User: What surface does this antibody Fv cover on its target, a polyketide cyclase / dehydrase and lipid transport protein from an unclassified Amycolatopsis?

Target: MLAEAAGVVPRPPDEVFERLRGWLTAGGHPMRMDVDADRGFVAVQGGWWYRGEYRVTADPAGSRVEHRVVNAAEWGRWGVPLANRFFLGYREKVAAGFAGLLRELGGPE

Starting Fv: VH: EVQLQQSGAELVRPGASVKLSCTASGFTITDAILHWVKQRPEQGLEWIGRISFYFGRIRYAPKFQDKATITADTSSNTAYLQLSSLTSEDTAVYYCTRITERHEQIYSYWGQGTTLTVSS VL: DIQMTQTTSSLSASLGDRVTISCRASQDVYDYLNWYQQKPDGTVKLLIYYASNLQSGVPSRFSGSGSGTDYSLTISNLEQEDIATYFCQQHLFLPLTFGGGTKLEIK

In silico complex, binder last:
């Protein structure tokens, strides 16, 4: 696991999951989608190493959204940790981008 | 083997209510999202709604919001569709279905359908 | 709501023919489109998912194509067992919506 973030959105979890899936799908995505709708799970996977996973669960204040970035490389796997060491603040950038996504998921339709 | 076994045909009078059942085998309904679909010959297929046990939520198509009630009994592994204030427009075949999206694949399992006839 | 339109409601063809059934969505469904076969006895089976992927156990004479708002199901080398009604369905947006169906008959 390269990074993780989580937050709460004040909307029902099935609606948050639909908005999240729509957001990830919009504009035609170049990445492979991996969905388990029965479990509130969606992931996007790039051609090399990037796999961004999302899980939506119920929360007393609405929905909890969890995000993980994992190394999914089948080729050149050792190069991913090395490259990420040169990008200082990667975990902070993932957290900031996720905070922006949470605002979109909780915003007006 | 995954199966959805639906209750038998119903003949009911206008204004009554009816409760249709869908019993799952080969999986536990609390691990799934179950859908209900209406089919009339001239109207094709219409999605009624779904129940998600993972989210603890039920969703209806707007057209069915005041007509249909989806419930379940987890101890009998059975989902139900209740239709109220029946009219001739409710005469149709009703399907329950499970759609599973996993790993870039979709698996679809349909019950055999239940014929409902609303006649005076 | 997304309208799914199959303009051909009924189609007649001979055994061995190649037929194409069209489906149009009222907006982009991003390849989130299924094709179903409903046999005369009412049995419903998924044929194609995500616009072009053949479901396990479905004969290779079935194929799906298209993108955006325009999609097609093609059946090559028609067989007697292909007598059925074929429906497209989008599964990205709620409410889920189906095309009106195309009934295929063999001459």
């Amino acid at each position: 696991m390269l990074a993780e973030a989580a937050g709460v959105v004040p909307r029902p979890p099935d609606e948050v999951f639909e908005r999240l899936r729509g957001w990830l799908t919009a504009g035609g995505h170049p990445m492979r989608m991996d969905v388990d709708a029965d479990r509130g799970f969606v992931a996007v996977q790039g051609g090399w190493w990037y796999r961004g996973e999302y899980r939506v669960t119920a929360d007393p204040a609405g929905s909890r959204v969890e995000h993980r970035v994992v190394n999914a490389a089948e080729w050149g796997r050792w190069g991913v940790p090395l490259a990420n060491r040169f990008f200082l603040g990667y975990r902070e950038k993932v957290a900031a981008g996720f905070a922006g996504l949470l605002r979109e998921l909780g915003g007006p339709e | 083997e995954v199966q959805l076994q639906q209750s038998g045909a119903e003949l009911v009078r206008p204004g009554a209510s009816v409760k249709l059942s869908c019993t799952a085998s080969g999986f536990t309904i609390t691990d799934a999202i179950l859908h209900w679909v209406k089919q009339r010959p001239e109207q094709g297929l219409e999605w009624i709604g779904r129940i998600s046990f993972y989210f603890g939520r039920i969703r209806y198509a707007p057209k069915f919001q005041d007509k249909a009630t989806i419930t379940a009994d987890t101890s009998s592994n059975t989902a139900y569709l209740q239709l109220s204030s029946l009219t001739s427009e409710d005469t149709a075949v009703y399907y329950c279905t499970r759609i599973t999206e996993r790993h870039e694949q979709i698996y679809s399992y349909w019950g055999q359908g239940t014929t409902l006839t609303v006649s005076s | 709501d997304i309208q799914m339109t199959q303009t051909t409601s009924s189609l007649s063809a001979s055994l061995g023919d190649r037929v194409t059934i069209s489906c149009r969505a009222s907006q982009d469904v991003y390849d989130y489109l299924n094709w179903y076969q409903q046999k005369p006895d009412g049995t419903v089976k998924l044929l194609i998912y995500y616009a072009s992927n053949l479901q396990s156990g479905v004969p290779s004479r079935f194929s799906g194509s298209g993108s955006g708002t325009d999609y097609s199901l093609t059946i090559s080398n028609l067989e007697q067992e292909d007598i059925a009604t074929y429906f497209c369905q989008q599964h990205l947006f709620l409410p889920l919506t189906f095309g009106g169906g195309t009934k295929l008959e063999i001459k």

Expert: It covers a helix, neighbouring strands and a loop, all rich in charged residues. The structures and binding effects described here are computed, and none is measured. HC and LC mark the binder's heavy and light chains, each numbered sequentially; residues without either label are the target's.

User: True or false: asparagine in place of HC Asp31, with histidine in place of HC Arg59, would outperform the start.

Expert: False, it is predicted to underperform, so the start remains the working design. HC Asp31 forms a salt bridge with Arg39, and HC Arg59 with Asp14 and Glu18. Their largely neutral replacements only graze the target.

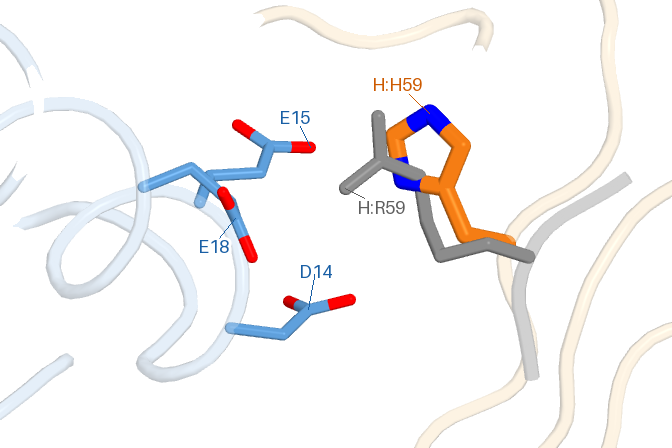
Histidine (orange) in place of HC Arg59 (gray), with target Asp14, Glu15 and Glu18 (blue). Throughout, dashed lines are the polar contacts of just the one model drawn; the discussion ignores those that don't recur across predictions.

User: How do glutamine in place of HC Asp31 and arginine in place of LC Leu94 affect the bound state?

Expert: It is predicted to be destabilised. The original residues pair with Arg39 and rest against Glu18, respectively. No reliable pose emerges, so the new contacts are unknown.

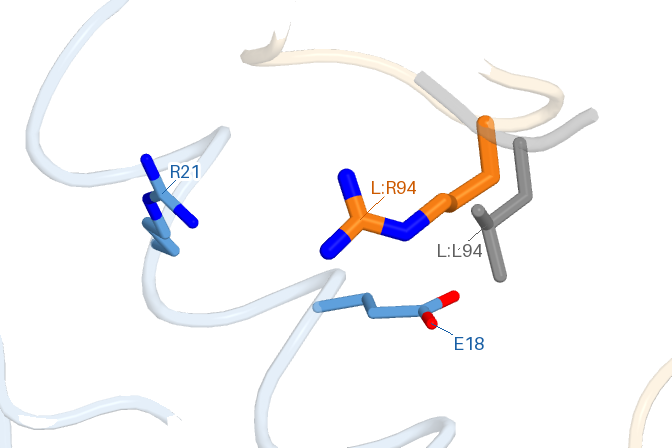
Arginine in place of LC Leu94, with Glu18 and Arg21.

User: With lysine in place of HC Arg102 and phenylalanine in place of LC His91, how does binding compare?

Expert: It is predicted to be better, and this becomes the working design. The arginine sits near Arg39, a like charge, whereas lysine forms a salt bridge with Asp36. Phenylalanine keeps the backbone hydrogen bond to Arg21. Better charge matching may help, though neither substitution is tested alone.

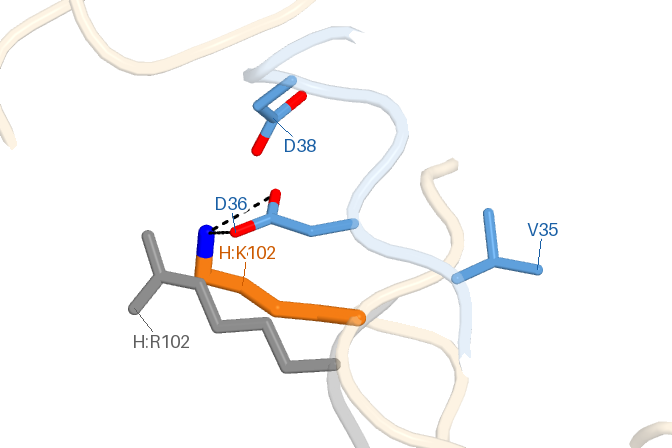
Lysine in place of HC Arg102, with Val35, Asp36 and Asp38.

User: Is the interaction reinforced by arginine in place of HC Ile33, phenylalanine in place of HC Tyr54 and glutamate in place of LC Phe93?

Expert: No, it is predicted to be badly undermined. Arginine gains a salt bridge with Asp38, but removing the tyrosine hydroxyl costs hydrogen bonds to the backbone of Arg39 and Val56. Glutamate also gives up packing against Glu18 and Gly22.

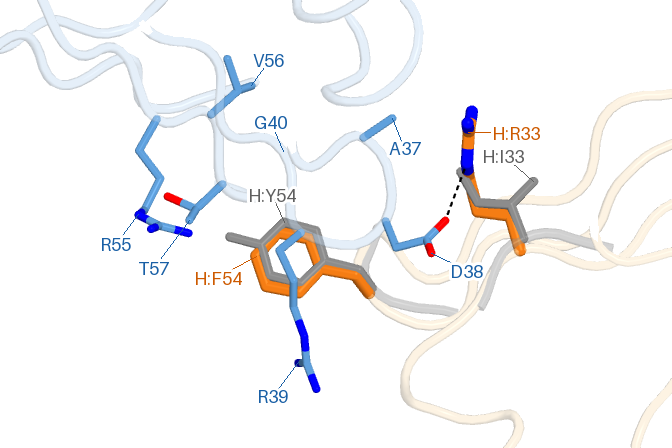
Phenylalanine in place of HC Tyr54 and arginine in place of HC Ile33, with Asp38, Arg39 and Val56.

User: Do serine in place of HC Arg57 and lysine in place of LC Tyr30 weaken or strengthen the grip?

Expert: They weaken the predicted grip. Serine offers a hydrogen bond to Asp14 where arginine pairs with both Asp14 and Glu15. Lysine keeps the tyrosine's contact with Thr25 but loses Ala26.

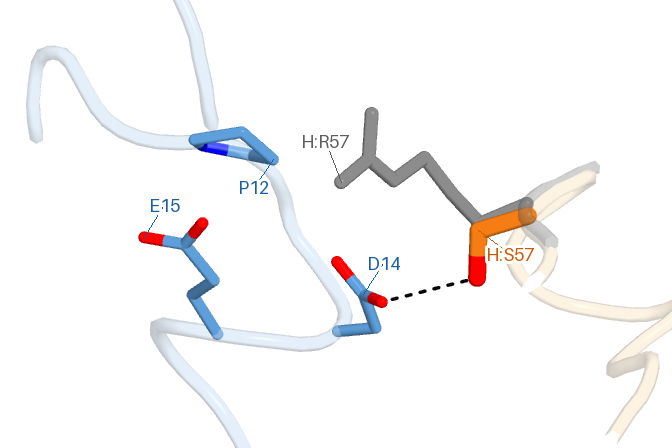
Serine in place of HC Arg57, with Pro12, Asp14 and Glu15.

User: True or false: histidine in place of HC Phe53, isoleucine in place of HC Thr100 and asparagine in place of HC His103 would improve binding.

Expert: False, predicted binding falls. The hydrogen bonds from HC Thr100 to Asp38 and HC His103 to Asp34 disappear. HC position 53 makes no lasting contact either way.

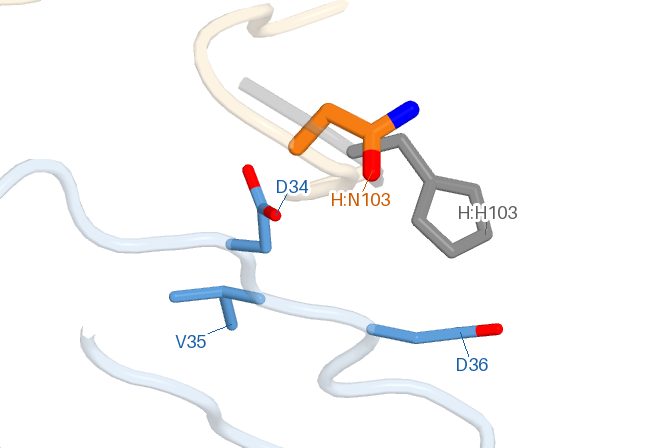
Asparagine in place of HC His103, with Asp34, Val35 and Asp36.

User: What happens to the bound state with histidine in place of HC Arg98, leucine in place of HC Glu101 and lysine in place of LC Phe93?

Expert: It is predicted to be greatly destabilised. There is no dependable pose, but the substitutions probably sacrifice the salt bridges from HC Arg98 to Asp38 and HC Glu101 to Arg21.

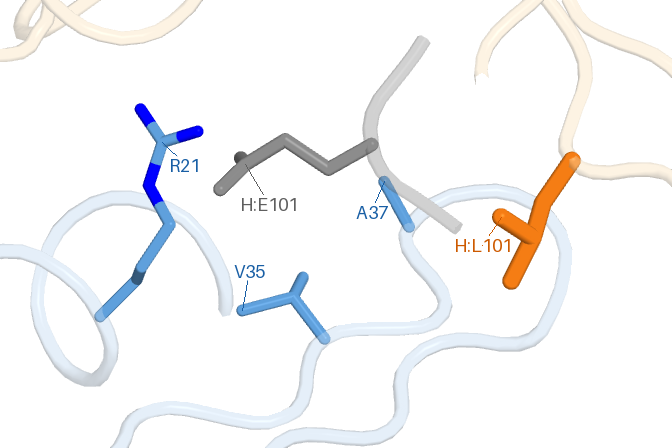
Leucine in place of HC Glu101, overlaid on the earlier pose, with Arg21, Val35 and Ala37.

User: How does the binder compare with valine in place of HC Ile106, asparagine in place of LC Asp31 and arginine in place of LC Tyr32?

Expert: It is predicted to bind better, and all three enter the working design. The contacts do not explain why. The first two positions make no stable contact, while arginine still touches Thr25 but loses the hydrogen bond to it and brings positive charge near Arg21.

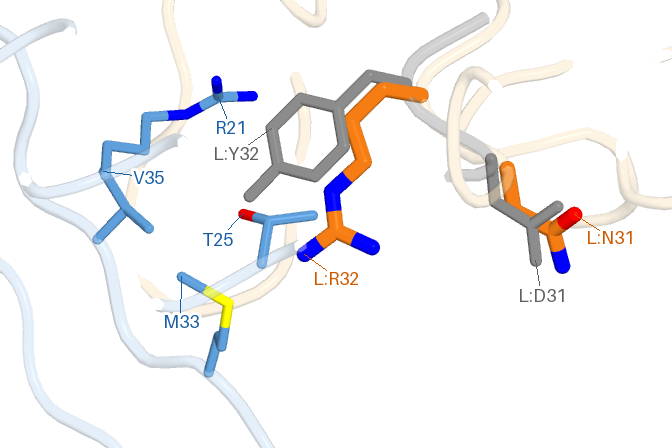
Arginine in place of LC Tyr32 and asparagine in place of LC Asp31, with Arg21 and Thr25.

User: Do lysine in place of HC Arg59, tyrosine in place of LC Phe93 and arginine in place of LC Leu94 reinforce the interaction?

Expert: No, they are expected to undermine it. Both LC positions keep their contacts, but lysine loses the bridges to Asp14 and Glu18. Arginine's longer reach and broad charged tip may matter here.

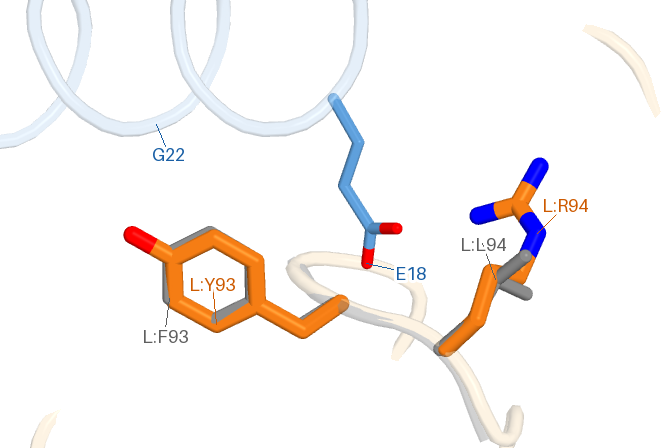
Tyrosine in place of LC Phe93 and arginine in place of LC Leu94, with Glu18 and Gly22.

User: Do isoleucine in place of HC Glu101 and leucine in place of HC His103 tighten or loosen the grip?

Expert: They loosen the modelled grip sharply. Backbone hydrogen bonds survive, but these nonpolar side chains cannot replace the salt bridge to Arg21 or the hydrogen bond to Asp34.

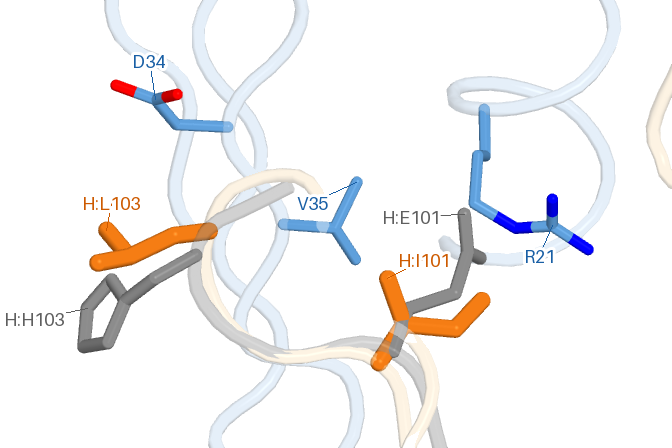
Isoleucine in place of HC Glu101 and leucine in place of HC His103, with Arg21, Asp34 and Val35.

User: True or false: histidine in place of HC Arg98, aspartate in place of LC Phe93 and methionine in place of LC Leu94 would beat the working design.

Expert: False, predicted binding is far worse. Histidine loses the Asp38 salt bridge, and aspartate trades ring packing for a negative charge beside Glu18. Methionine still touches Glu18, without the backbone hydrogen bond.

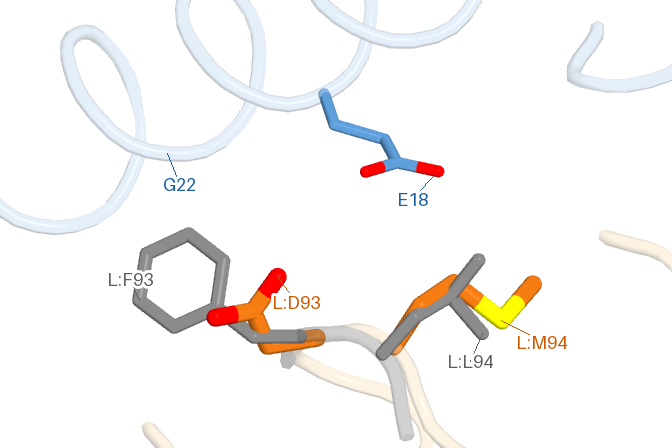
Aspartate in place of LC Phe93 and methionine in place of LC Leu94, with Glu18 and Gly22.

User: How do threonine in place of HC Phe55 and glutamine in place of HC Thr100 affect the bound state?

Expert: They strongly destabilise the computed complex. The phenylalanine lies against Pro13, Asp14, Phe17, Gly40 and Val56, and the smaller threonine reaches only Pro13 and Asp14. Glutamine keeps a hydrogen bond to Asp38 but loses the packing there.

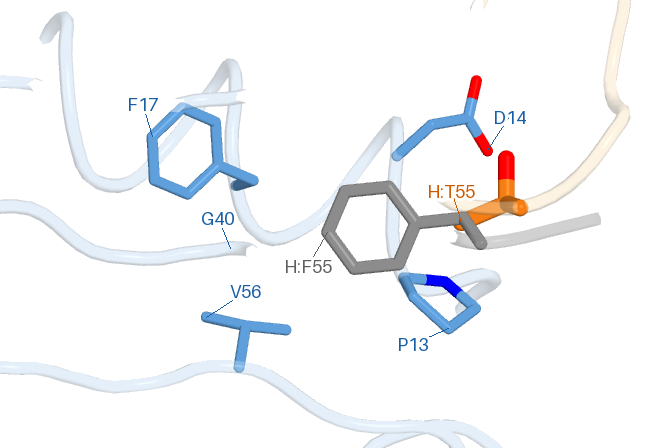
Threonine in place of HC Phe55, with Pro13, Phe17 and Val56.

User: How does binding compare with tryptophan in place of HC Phe55, isoleucine in place of HC Glu101 and tyrosine in place of LC Arg32?

Expert: It is predicted to be far worse. Isoleucine loses the Arg21 salt bridge, while tyrosine regains a hydrogen bond to Thr25. Tryptophan bonds to the Val56 backbone, but neighbouring HC Tyr54 loses its own hydrogen bonds, perhaps through crowding.

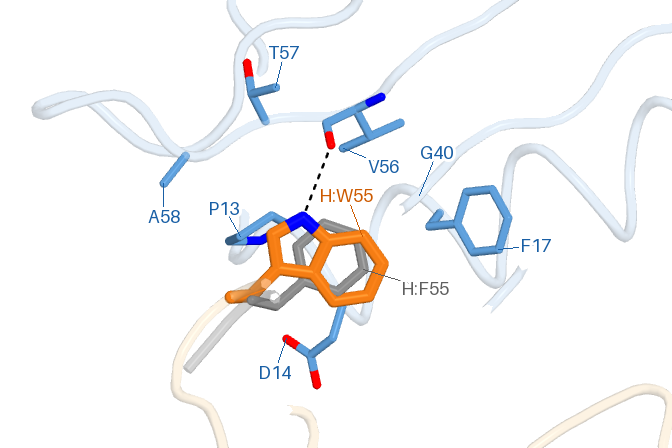
Tryptophan in place of HC Phe55, with Phe17, Gly40 and Val56.

User: Is the interaction reinforced by isoleucine in place of HC Thr100 and arginine in place of HC Lys102?

Expert: No, it is predicted to suffer. Isoleucine lacks threonine's hydroxyl for bonding to Asp38, and arginine only brushes Asp36, where lysine forms a salt bridge.

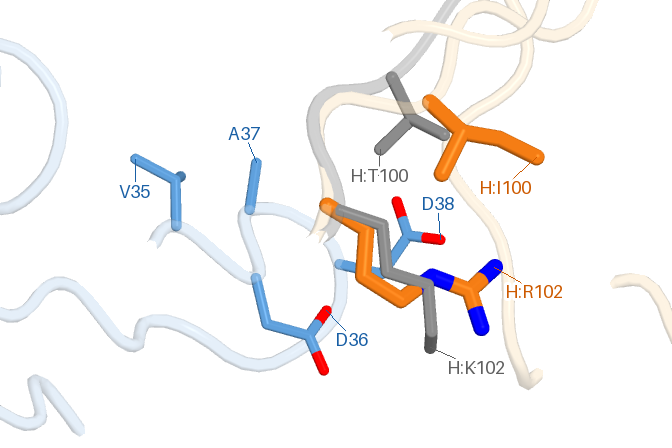
Arginine in place of HC Lys102 and isoleucine in place of HC Thr100, with Asp36 and Asp38.

User: Do lysine in place of HC Asp31, histidine in place of HC Arg57 and asparagine in place of HC Arg59 weaken or strengthen the grip?

Expert: They greatly weaken the predicted grip. These positions lose their salt bridges to Arg39, Asp14, Glu15 and Glu18, and histidine's hydrogen bond to Asp14 seems poor compensation.

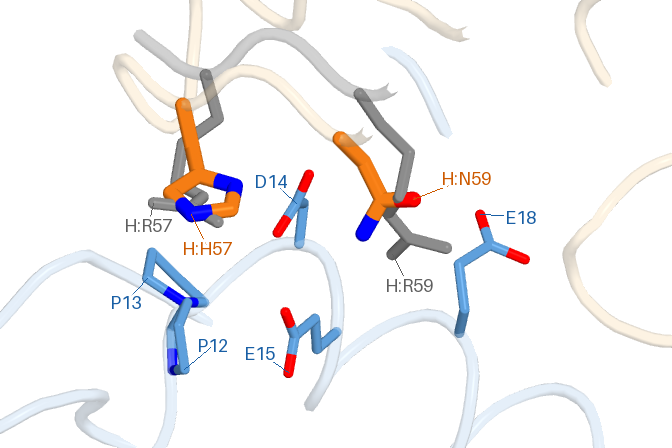
Histidine in place of HC Arg57 and asparagine in place of HC Arg59, with Asp14, Glu15 and Glu18.

User: True or false: isoleucine in place of HC Thr100, with tyrosine in place of LC Arg32, would outperform the working design.

Expert: False, it is expected to underperform. Tyrosine removes the like charge and nestles against Arg21, but isoleucine again forfeits the Asp38 hydrogen bond. Every design carrying this isoleucine falls behind, which suggests the bond matters.

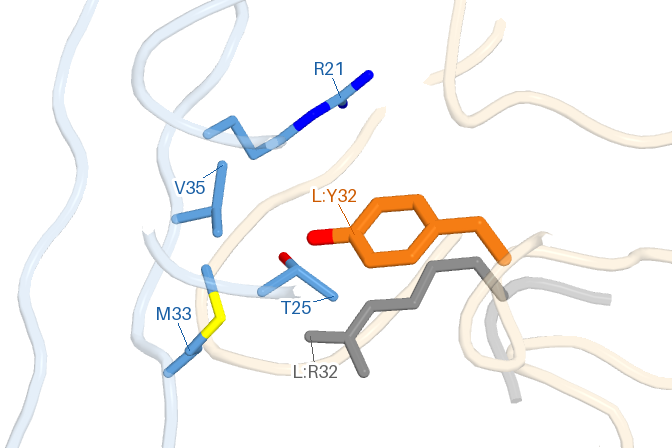
Tyrosine in place of LC Arg32, with Arg21 and Thr25.

User: How does the bound state respond to leucine in place of both HC Asp31 and HC Arg59, with isoleucine in place of LC Phe93?

Expert: It is predicted to be destabilised. The first leucine touches Arg39 without pairing with its charge, and the second loses the bridges to Asp14 and Glu18. Isoleucine does not keep the ring's contacts with Glu18 and Gly22.

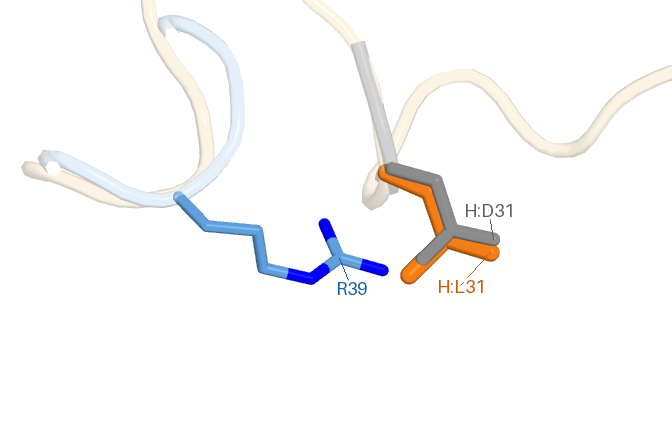
Leucine in place of HC Asp31, with Arg39.

User: With serine in place of HC Arg57 and leucine in place of LC Phe93, how does binding compare?

Expert: Modelled binding is worse. Serine again trades the Asp14 and Glu15 salt bridges for a hydrogen bond. Leucine loses steady contact with Glu18 and Gly22, suggesting that a flat ring suits this stretch of helix better.

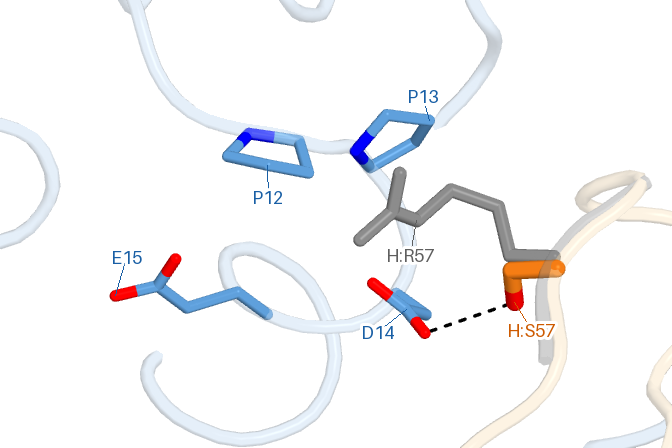
Serine in place of HC Arg57, with Pro12, Asp14 and Glu15.

User: Which design is best overall, and what does this target want?

Expert: The best has lysine in place of HC Arg102, valine in place of HC Ile106, asparagine in place of LC Asp31, arginine in place of LC Tyr32 and phenylalanine in place of LC His91. It is predicted to bind far better than the start, with a confidently modelled interface.

Final Fv: VH: EVQLQQSGAELVRPGASVKLSCTASGFTITDAILHWVKQRPEQGLEWIGRISFYFGRIRYAPKFQDKATITADTSSNTAYLQLSSLTSEDTAVYYCTRITEKHEQVYSYWGQGTTLTVSS VL: DIQMTQTTSSLSASLGDRVTISCRASQDVYNRLNWYQQKPDGTVKLLIYYASNLQSGVPSRFSGSGSGTDYSLTISNLEQEDIATYFCQQFLFLPLTFGGGTKLEIK

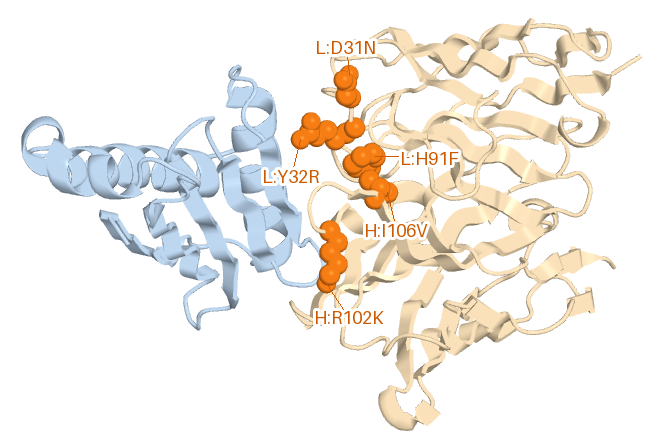
The final complex, with the target pale blue, the binder pale orange and the substituted side chains as orange spheres.

Because the substitutions come in groups, individual roles are inferred. The predictions favour matched charges: arginines at HC 57 and 59 for Asp14, Glu15 and Glu18, arginine at HC 98 for Asp38, lysine at HC 102 for Asp36, and acids at HC 31 and 101 for Arg39 and Arg21. LC Arg32, beside Arg21, is an unexplained exception.

They also favour aromatic packing from HC Tyr54, HC Phe55, LC Tyr30 and LC Phe93, and hydrogen bonds from HC Tyr54, HC Thr100 and HC His103. They argue against neutralising the salt bridges, making those hydrogen-bonding side chains nonpolar, shrinking or enlarging HC Phe55, or placing an acid beside Glu18.